Scientist: The target is a bacterial DUF3179 domain-containing protein.

Target sequence: MNGFDLSKTDVPADEILSGGPGRDGIPAILRPEFDRASVAAWLAPSDRVLSIEIDSDARAYPIRILNWHEIVNDVVGGVPVVISFCPLCGTGMAFDRRAGDKPLTFGVSGLLYNSDVLMYDHQTESLWSQILMKAISGEMRGKPLRILPLDQTTLADFKARHPSGKVLSTRTEHDRDYGRSPYRDYAYSPLIYFPVSNRDERLPTKEPVAGIIVGGRAKAYPIRRLETGPDRFQDRIGGVALDIEYDKGADLIRVNDPAGRPIPVVRAFWFAWAAFHPRTEIFSTGR

Starting minibinder: SEDEYYDLMILVMAIKYDGKKVPESDYQEIKELIEENNDEILEFLEKYFDPEVVEFLVEQGLLKR

Predicted structure:
Amino acid sequence: MNGFDLSKTDVPADEILSGGPGRDGIPAILRPEFDRASVAAWLAPSDRVLSIEIDSDARAYPIRILNWHEIVNDVVGGVPVVISFCPLCGTGMAFDRRAGDKPLTFGVSGLLYNSDVLMYDHQTESLWSQILMKAISGEMRGKPLRILPLDQTTLADFKARHPSGKVLSTRTEHDRDYGRSPYRDYAYSPLIYFPVSNRDERLPTKEPVAGIIVGGRAKAYPIRRLETGPDRFQDRIGGVALDIEYDKGADLIRVNDPAGRPIPVVRAFWFAWAAFHPRTEIFSTGR
Amino acid sequence: SEDEYYDLMILVMAIKYDGKKVPESDYQEIKELIEENNDEILEFLEKYFDPEVVEFLVEQGLLKR
């Protein structure tokens, strides 16, 4: 399937599906170029970006670009990183791409698991699930990816927090209309293009959620419940206290442990989060 | 354009795997796009998509090889 060996997989091999594109049919960005945030005039202040900061090196990756490329291989603050985005799941994540002494580089496999993109590494041709945070097939099968803190926010919020920050440029070696989404109104449709292993009707299919995993326990925070609640509150997952901040203007959630350390937050559509975490808790109303 | 073809071919794959009927207007749009642009769509699919997509569309009588 797309030239990948699926003879041994950590997920059911018959649940690995073609997304339509062949291997590298959606081209990952290997040599990202950046503009100063002040120069990104083609973007509106409300446009969504993924952002990361390491050692005062702050970068934003517009979802308008990632809709066409899904994967960016970058170096941020001297750390080799991969930024992944699945438009079908509404999920962006960042990982340290170092494996042993040398970093991996990642491409788009054209394959899906639970409607979520599978990356592949160029060095071993192993398949990696962003939401499972590990290799699921090939030589690297079972190897973890180390998640890095990533904000999914607005360009305006990024610019306010990082006046000297950089924004991924449209100079990508590919000719795309980045002002246009290739997915039409998918984010607002109850339609799921590709099947998932488990459907969960506790929330609407496309309900935007923020997912958190603490001590092996998953919990989903429906964004619409956060929109009507306090800007800052405490919650607990498995006895661990969490400090939760939600910036309504930026639609940005940040979570800290009791020591003030950031806990990674995974944004997703509900259907995708629930497919990967069938036992997930849901943040309850009455707050 | 190639951008428009990505949109519609992703929807074709959803029809293939979901088994549920899409709105008739979406299905007709796919059918008309392919009928009007058969050779261009075939070339696009052979460049960017798995052979499985072409085979599905041919088996459905929507695309001519």

Colleague: All structures and outcomes here are computed predictions, not experimental measurements.

Scientist: Can you tell me if Y17V is predicted to make this a weaker binder?

Colleague: Yes, it is predicted to be weaker. Binder Y17, in helix 1, rests against the target's L17, F194 and P195. With valine, no reliable binding arrangement emerges, perhaps because it is too short to span that hydrophobic patch. The starting design remains the incumbent.

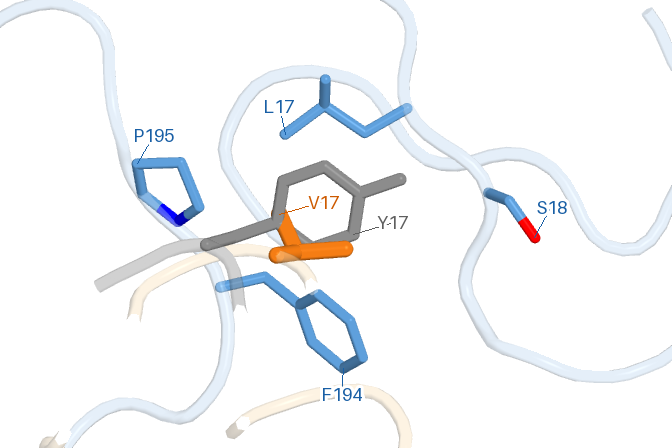
Y17V near target L17, S18, F194 and P195, with the old side chain gray, the new one orange and target residues blue. Here and below, any dashes link polar atoms that lie close in one sampled model; the text counts only contacts that most of the models share.

Scientist: Is the D50L variant expected to bind less well than the incumbent?

Colleague: Yes, much weaker binding is predicted. D50, in a binder loop, hydrogen bonds to target S18 and pairs backbone to backbone with target G20. The variant cannot be placed with confidence. Leucine's side chain forms no hydrogen bonds and probably suits this polar spot poorly, so D50 stays.

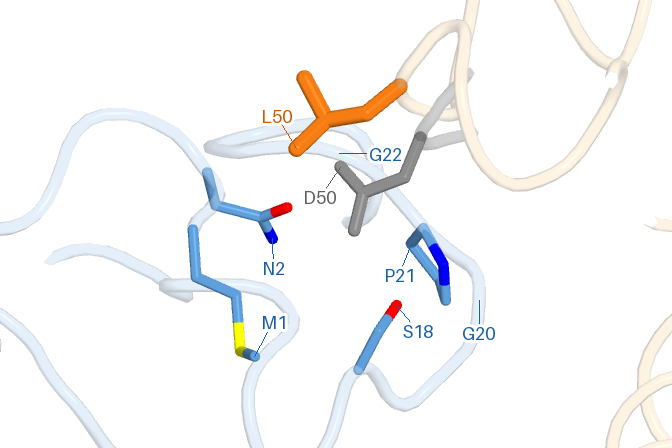
D50L laid onto the earlier design's pose, near target N2, S18, G20 and G22.

Scientist: Would you keep L33K or drop it?

Colleague: Keep it; predicted binding improves greatly, making this the incumbent. Neither leucine nor lysine at this helix 2 position touches the target consistently, and binder M13 loses its packing against target S18. The contacts don't explain the gain.

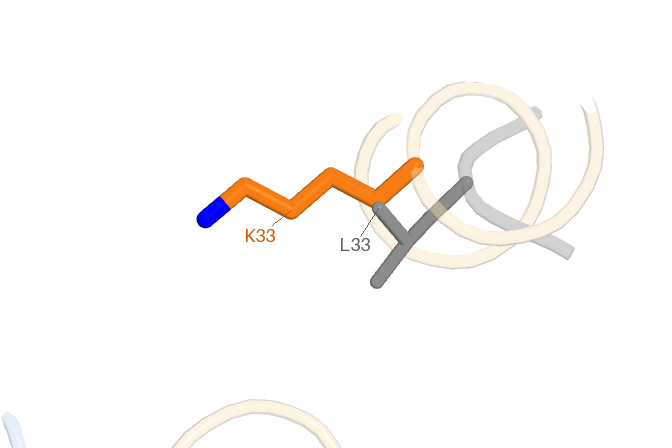
L33K, with no target residue close enough to be drawn.

Scientist: I wonder whether Y17I weakens predicted binding.

Colleague: Yes, the predicted loss is large. In the incumbent, Y17 lies against target L17, F194 and P195 and also hydrogen bonds to the backbone of target S18. Isoleucine leaves the binder's placement uncertain. Taken with valine, this suggests that hydrophobicity without tyrosine's reach, ring or hydroxyl is not enough. Y17 stays.

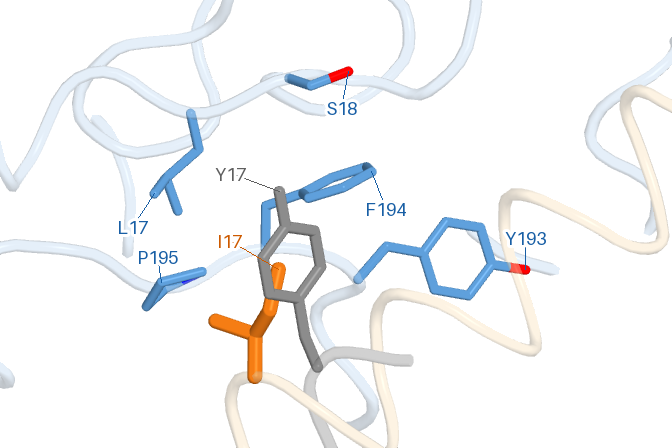
Y17I beside target L17, S18, Y193, F194 and P195.

Scientist: Would F49I be expected to bind less well?

Colleague: Yes, far weaker binding is expected, so F49 stays. Its ring, in the binder's loop, covers target G20 and P21. The variant sits differently on the target, with I49 against target Y193. A flat ring may fit that glycine and proline surface better than a branched chain does.

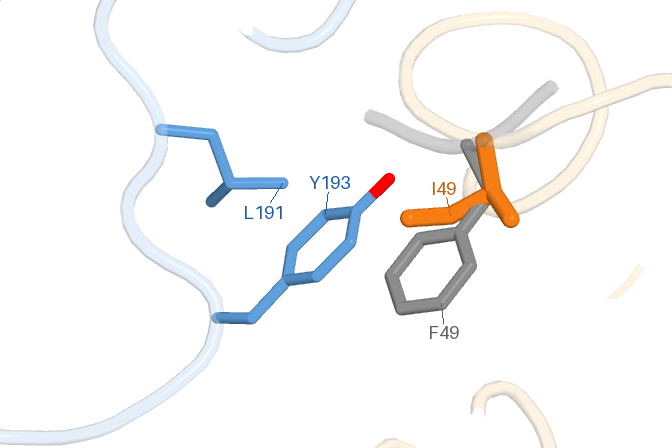
F49I with the old binder laid onto the new pose, near target L191 and Y193.

Scientist: Should D18N be kept or dropped?

Colleague: Keep it; modelled binding improves, and it joins L33K in the incumbent. D18, in helix 1, has no lasting target contact, whereas N18 leans on target L191 and hydrogen bonds to the backbone of target I192 and Y193. The likely advantage is that a neutral amide both donates and accepts hydrogen bonds and is easier to bury than a charge. Elsewhere, binder Y6 and I10 gain packing against target G25 and P182 respectively, while binder D7 and L11 lose theirs against target R184 and Y193.

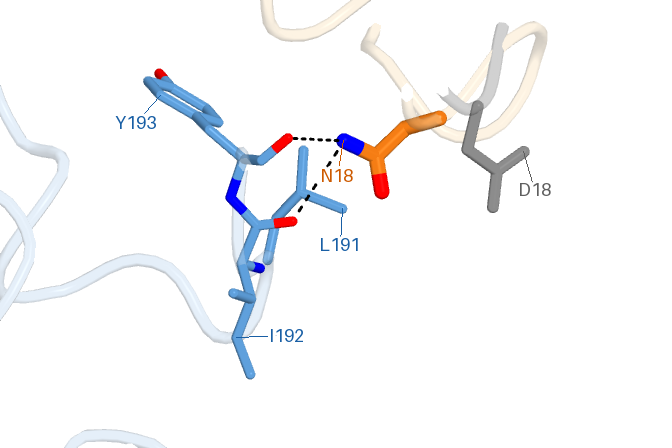
D18N beside target L191, I192 and Y193.

Scientist: Is F49L predicted to make this a weaker binder?

Colleague: Yes, it is predicted to be much weaker. Leucine still touches target G20 but loses P21, which binder M9 now contacts. Binder D50 loses its hydrogen bonds to target S18 and G20, and binder V53 comes off G20. As with isoleucine, the ring seems hard to replace, possibly because it seats the surrounding loop. F49 is retained.

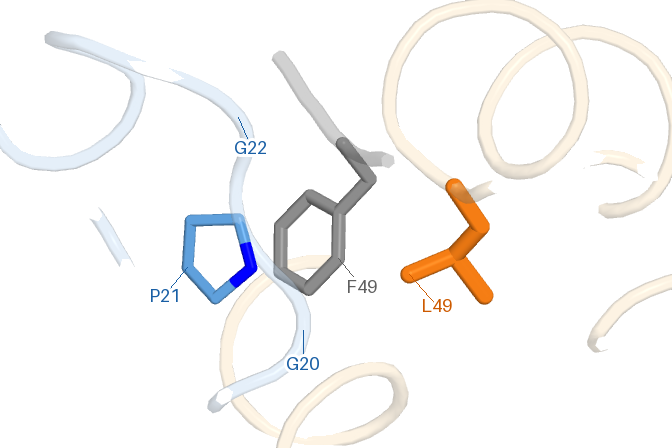
F49L beside target G20, P21 and G22.

Scientist: Is weaker binding expected from E29S?

Colleague: Yes, weaker binding is predicted. E29, in helix 2, forms a salt bridge with target R184, while the short, neutral serine makes no stable contact. Losing that charge pair is the likely cost, and E29 stays.

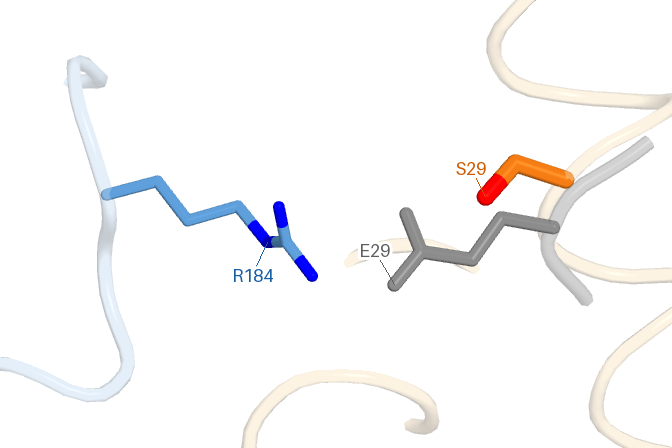
E29S beside target R184.

Scientist: Would you keep the D50E variant or drop it?

Colleague: Either way; predicted binding hardly shifts, so the incumbent keeps D50. Glutamate preserves the backbone hydrogen bond with target G20, gives up the bond to S18, and touches target N2 and G22. Set beside leucine, this suggests that an acidic or polar side chain matters more than the S18 bond itself.

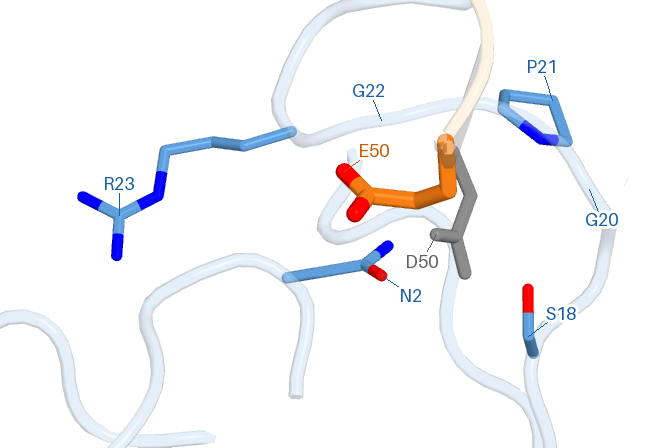
D50E among target N2, S18, G20, P21, G22 and R23.

Scientist: Might Y48L weaken the modelled binding?

Colleague: Yes, it is predicted to be far weaker, so Y48 stays. This helix 2 residue rests on target G25 and shares a backbone hydrogen bond with target G22. Leucine could in principle make that bond too, yet no dependable complex appears. The aromatic side chain may help hold the backbone in position.

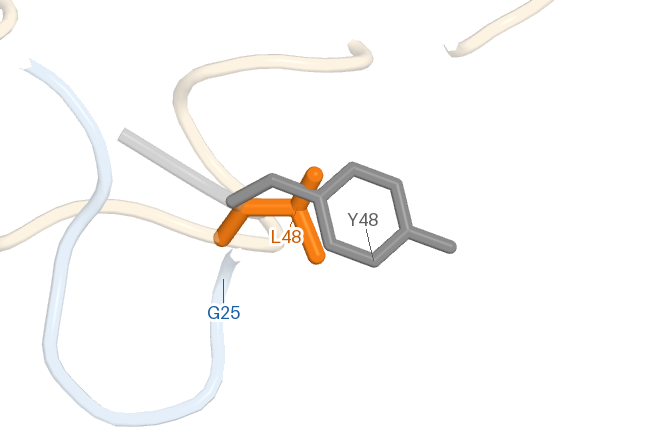
Y48L laid onto the earlier design's pose, near target G25.

Scientist: Is I10H expected to bind less well than the incumbent?

Colleague: No, comparable binding is expected. I10, in helix 1, nestles against target P182, Y183 and Y193. Histidine keeps P182 and Y183 but loses Y193, and its ring apparently packs well enough to substitute. The incumbent continues with I10.

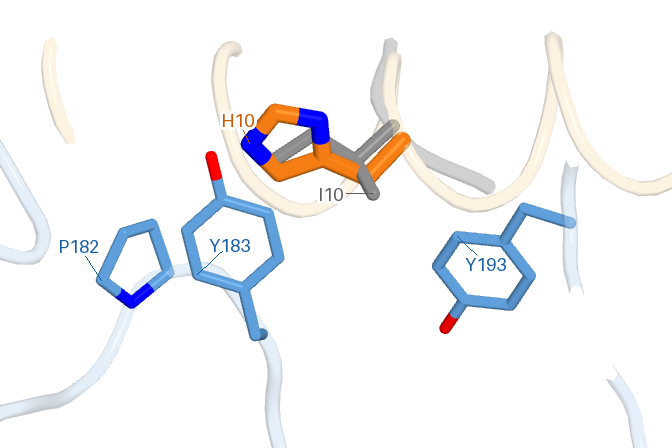
I10H beside target P182, Y183 and Y193.

Scientist: Is M13Y one to keep or drop?

Colleague: Drop it; predicted binding suffers badly. M13, in helix 1, fits against target G19, G20 and F194. With tyrosine there is no trustworthy placement of the binder. A bulky, rigid ring may not fit where flexible methionine does.

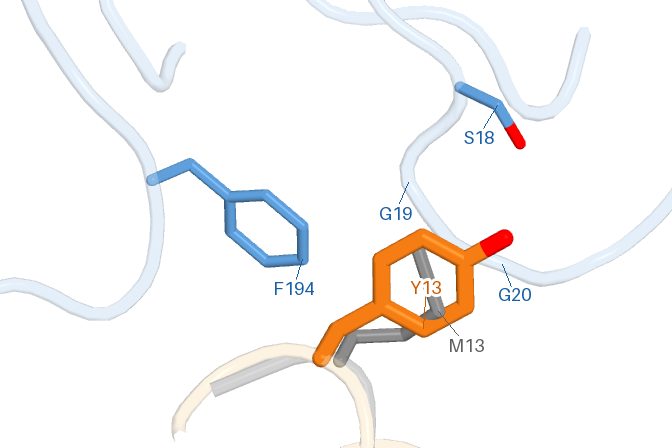
M13Y beside target S18, G19, G20 and F194.

Scientist: And does M13Q weaken computed binding?

Colleague: Yes, it is predicted to, though less than tyrosine. Glutamine keeps methionine's packing partners and adds a hydrogen bond to the backbone of target S18, but binder Y17 loses its own bond there. Binder I10 also leaves target P182, while binder L11 gains target Y193. The site seems to prefer a chain that is nonpolar as well as flexible, so M13 stays.

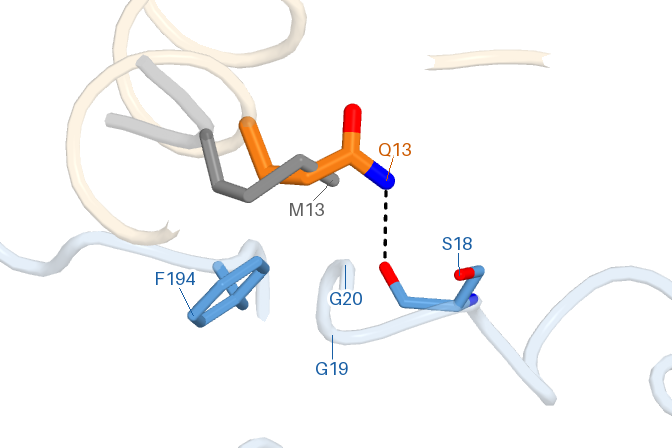
M13Q beside target S18, G19, G20 and F194.

Scientist: Would the D7E variant be expected to bind less well?

Colleague: No; better binding is predicted. D7, in helix 1, forms a salt bridge with target R180 and touches P182. Glutamate keeps both and adds a salt bridge and packing with target R184, although binder D3 loses its bridge to R180. The extra methylene probably lets the carboxylate reach both arginines. D7E enters the incumbent.

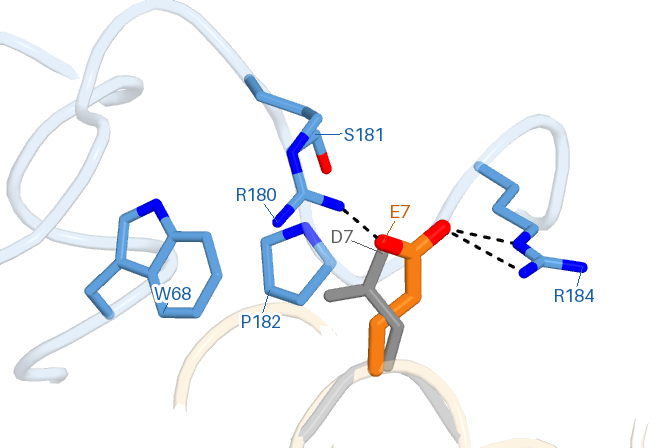
D7E among target W68, R180, S181, P182 and R184.

Scientist: Would you keep E2V or drop it?

Colleague: Either way; computed binding is about the same. E2, at the start of helix 1, has no persistent target contact, and valine only grazes target R176. The position looks peripheral, and the incumbent keeps E2.

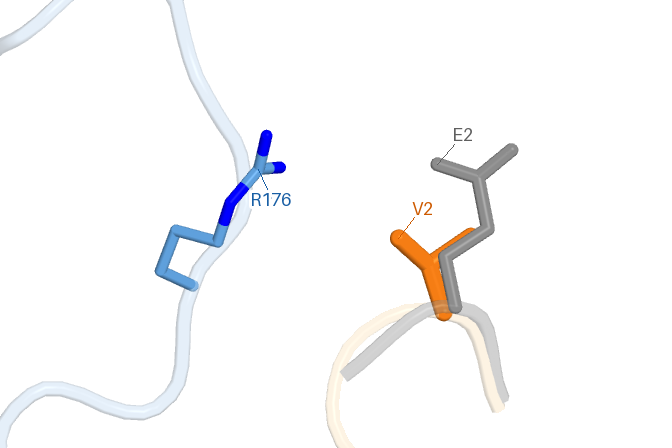
E2V near target R176.

Scientist: Can you tell me if V53A is predicted to make this a weaker binder?

Colleague: Yes, a much weaker one is predicted. V53, in helix 3, sits against target G20, and the smaller alanine loses that contact. Salt bridges appear from binder E2 to target R176 and from binder D26 to target R184, and binder L11 also meets R184. These apparently cannot make up for the lost packing, so V53 stays.

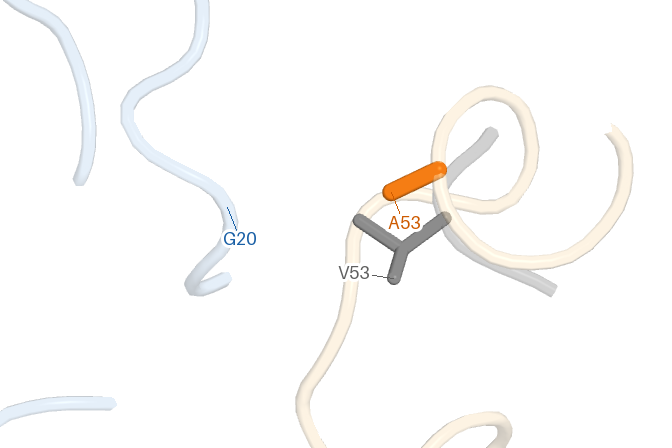
V53A beside target G20.

Scientist: Which design comes out best overall?

Colleague: The D7E/D18N/L33K variant, which has a confidently modelled interface and is predicted to bind far better than the start.

Its sequence: SEDEYYELMILVMAIKYNGKKVPESDYQEIKEKIEENNDEILEFLEKYFDPEVVEFLVEQGLLKR

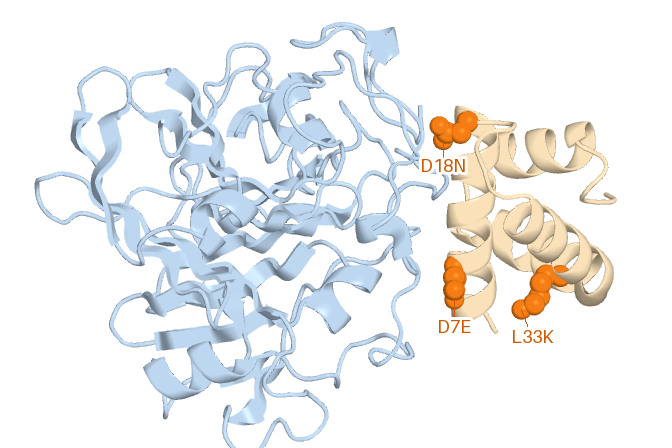
The whole final complex, with the target pale blue, the binder pale orange and the D7E/D18N/L33K side chains as orange spheres.

Scientist: What does this target want from a binder?

Colleague: The predictions favor a binder that covers the target's loops with well-fitted side chains and hydrogen bonds to their backbone. On helix 1, that means tyrosine at 17 and flexible, nonpolar methionine at 13 around target F194, plus asparagine at 18 for the backbone of target I192 and Y193. Glutamates at binder 7 and 29 are favored opposite target R184, with E7 also reaching R180. Along the target's glycine-rich loop, the preference is for aromatic rings at binder 48 and 49, either acidic residue at 50, and valine at 53. Lysine is strongly favored over leucine at 33 for reasons the contacts don't reveal, while 10 tolerates histidine and 2 tolerates valine.

The predictions argue against branched aliphatic replacements at binder 17, 48, 49 and 50, tyrosine or glutamine at 13, and trimming 29 to serine or 53 to alanine.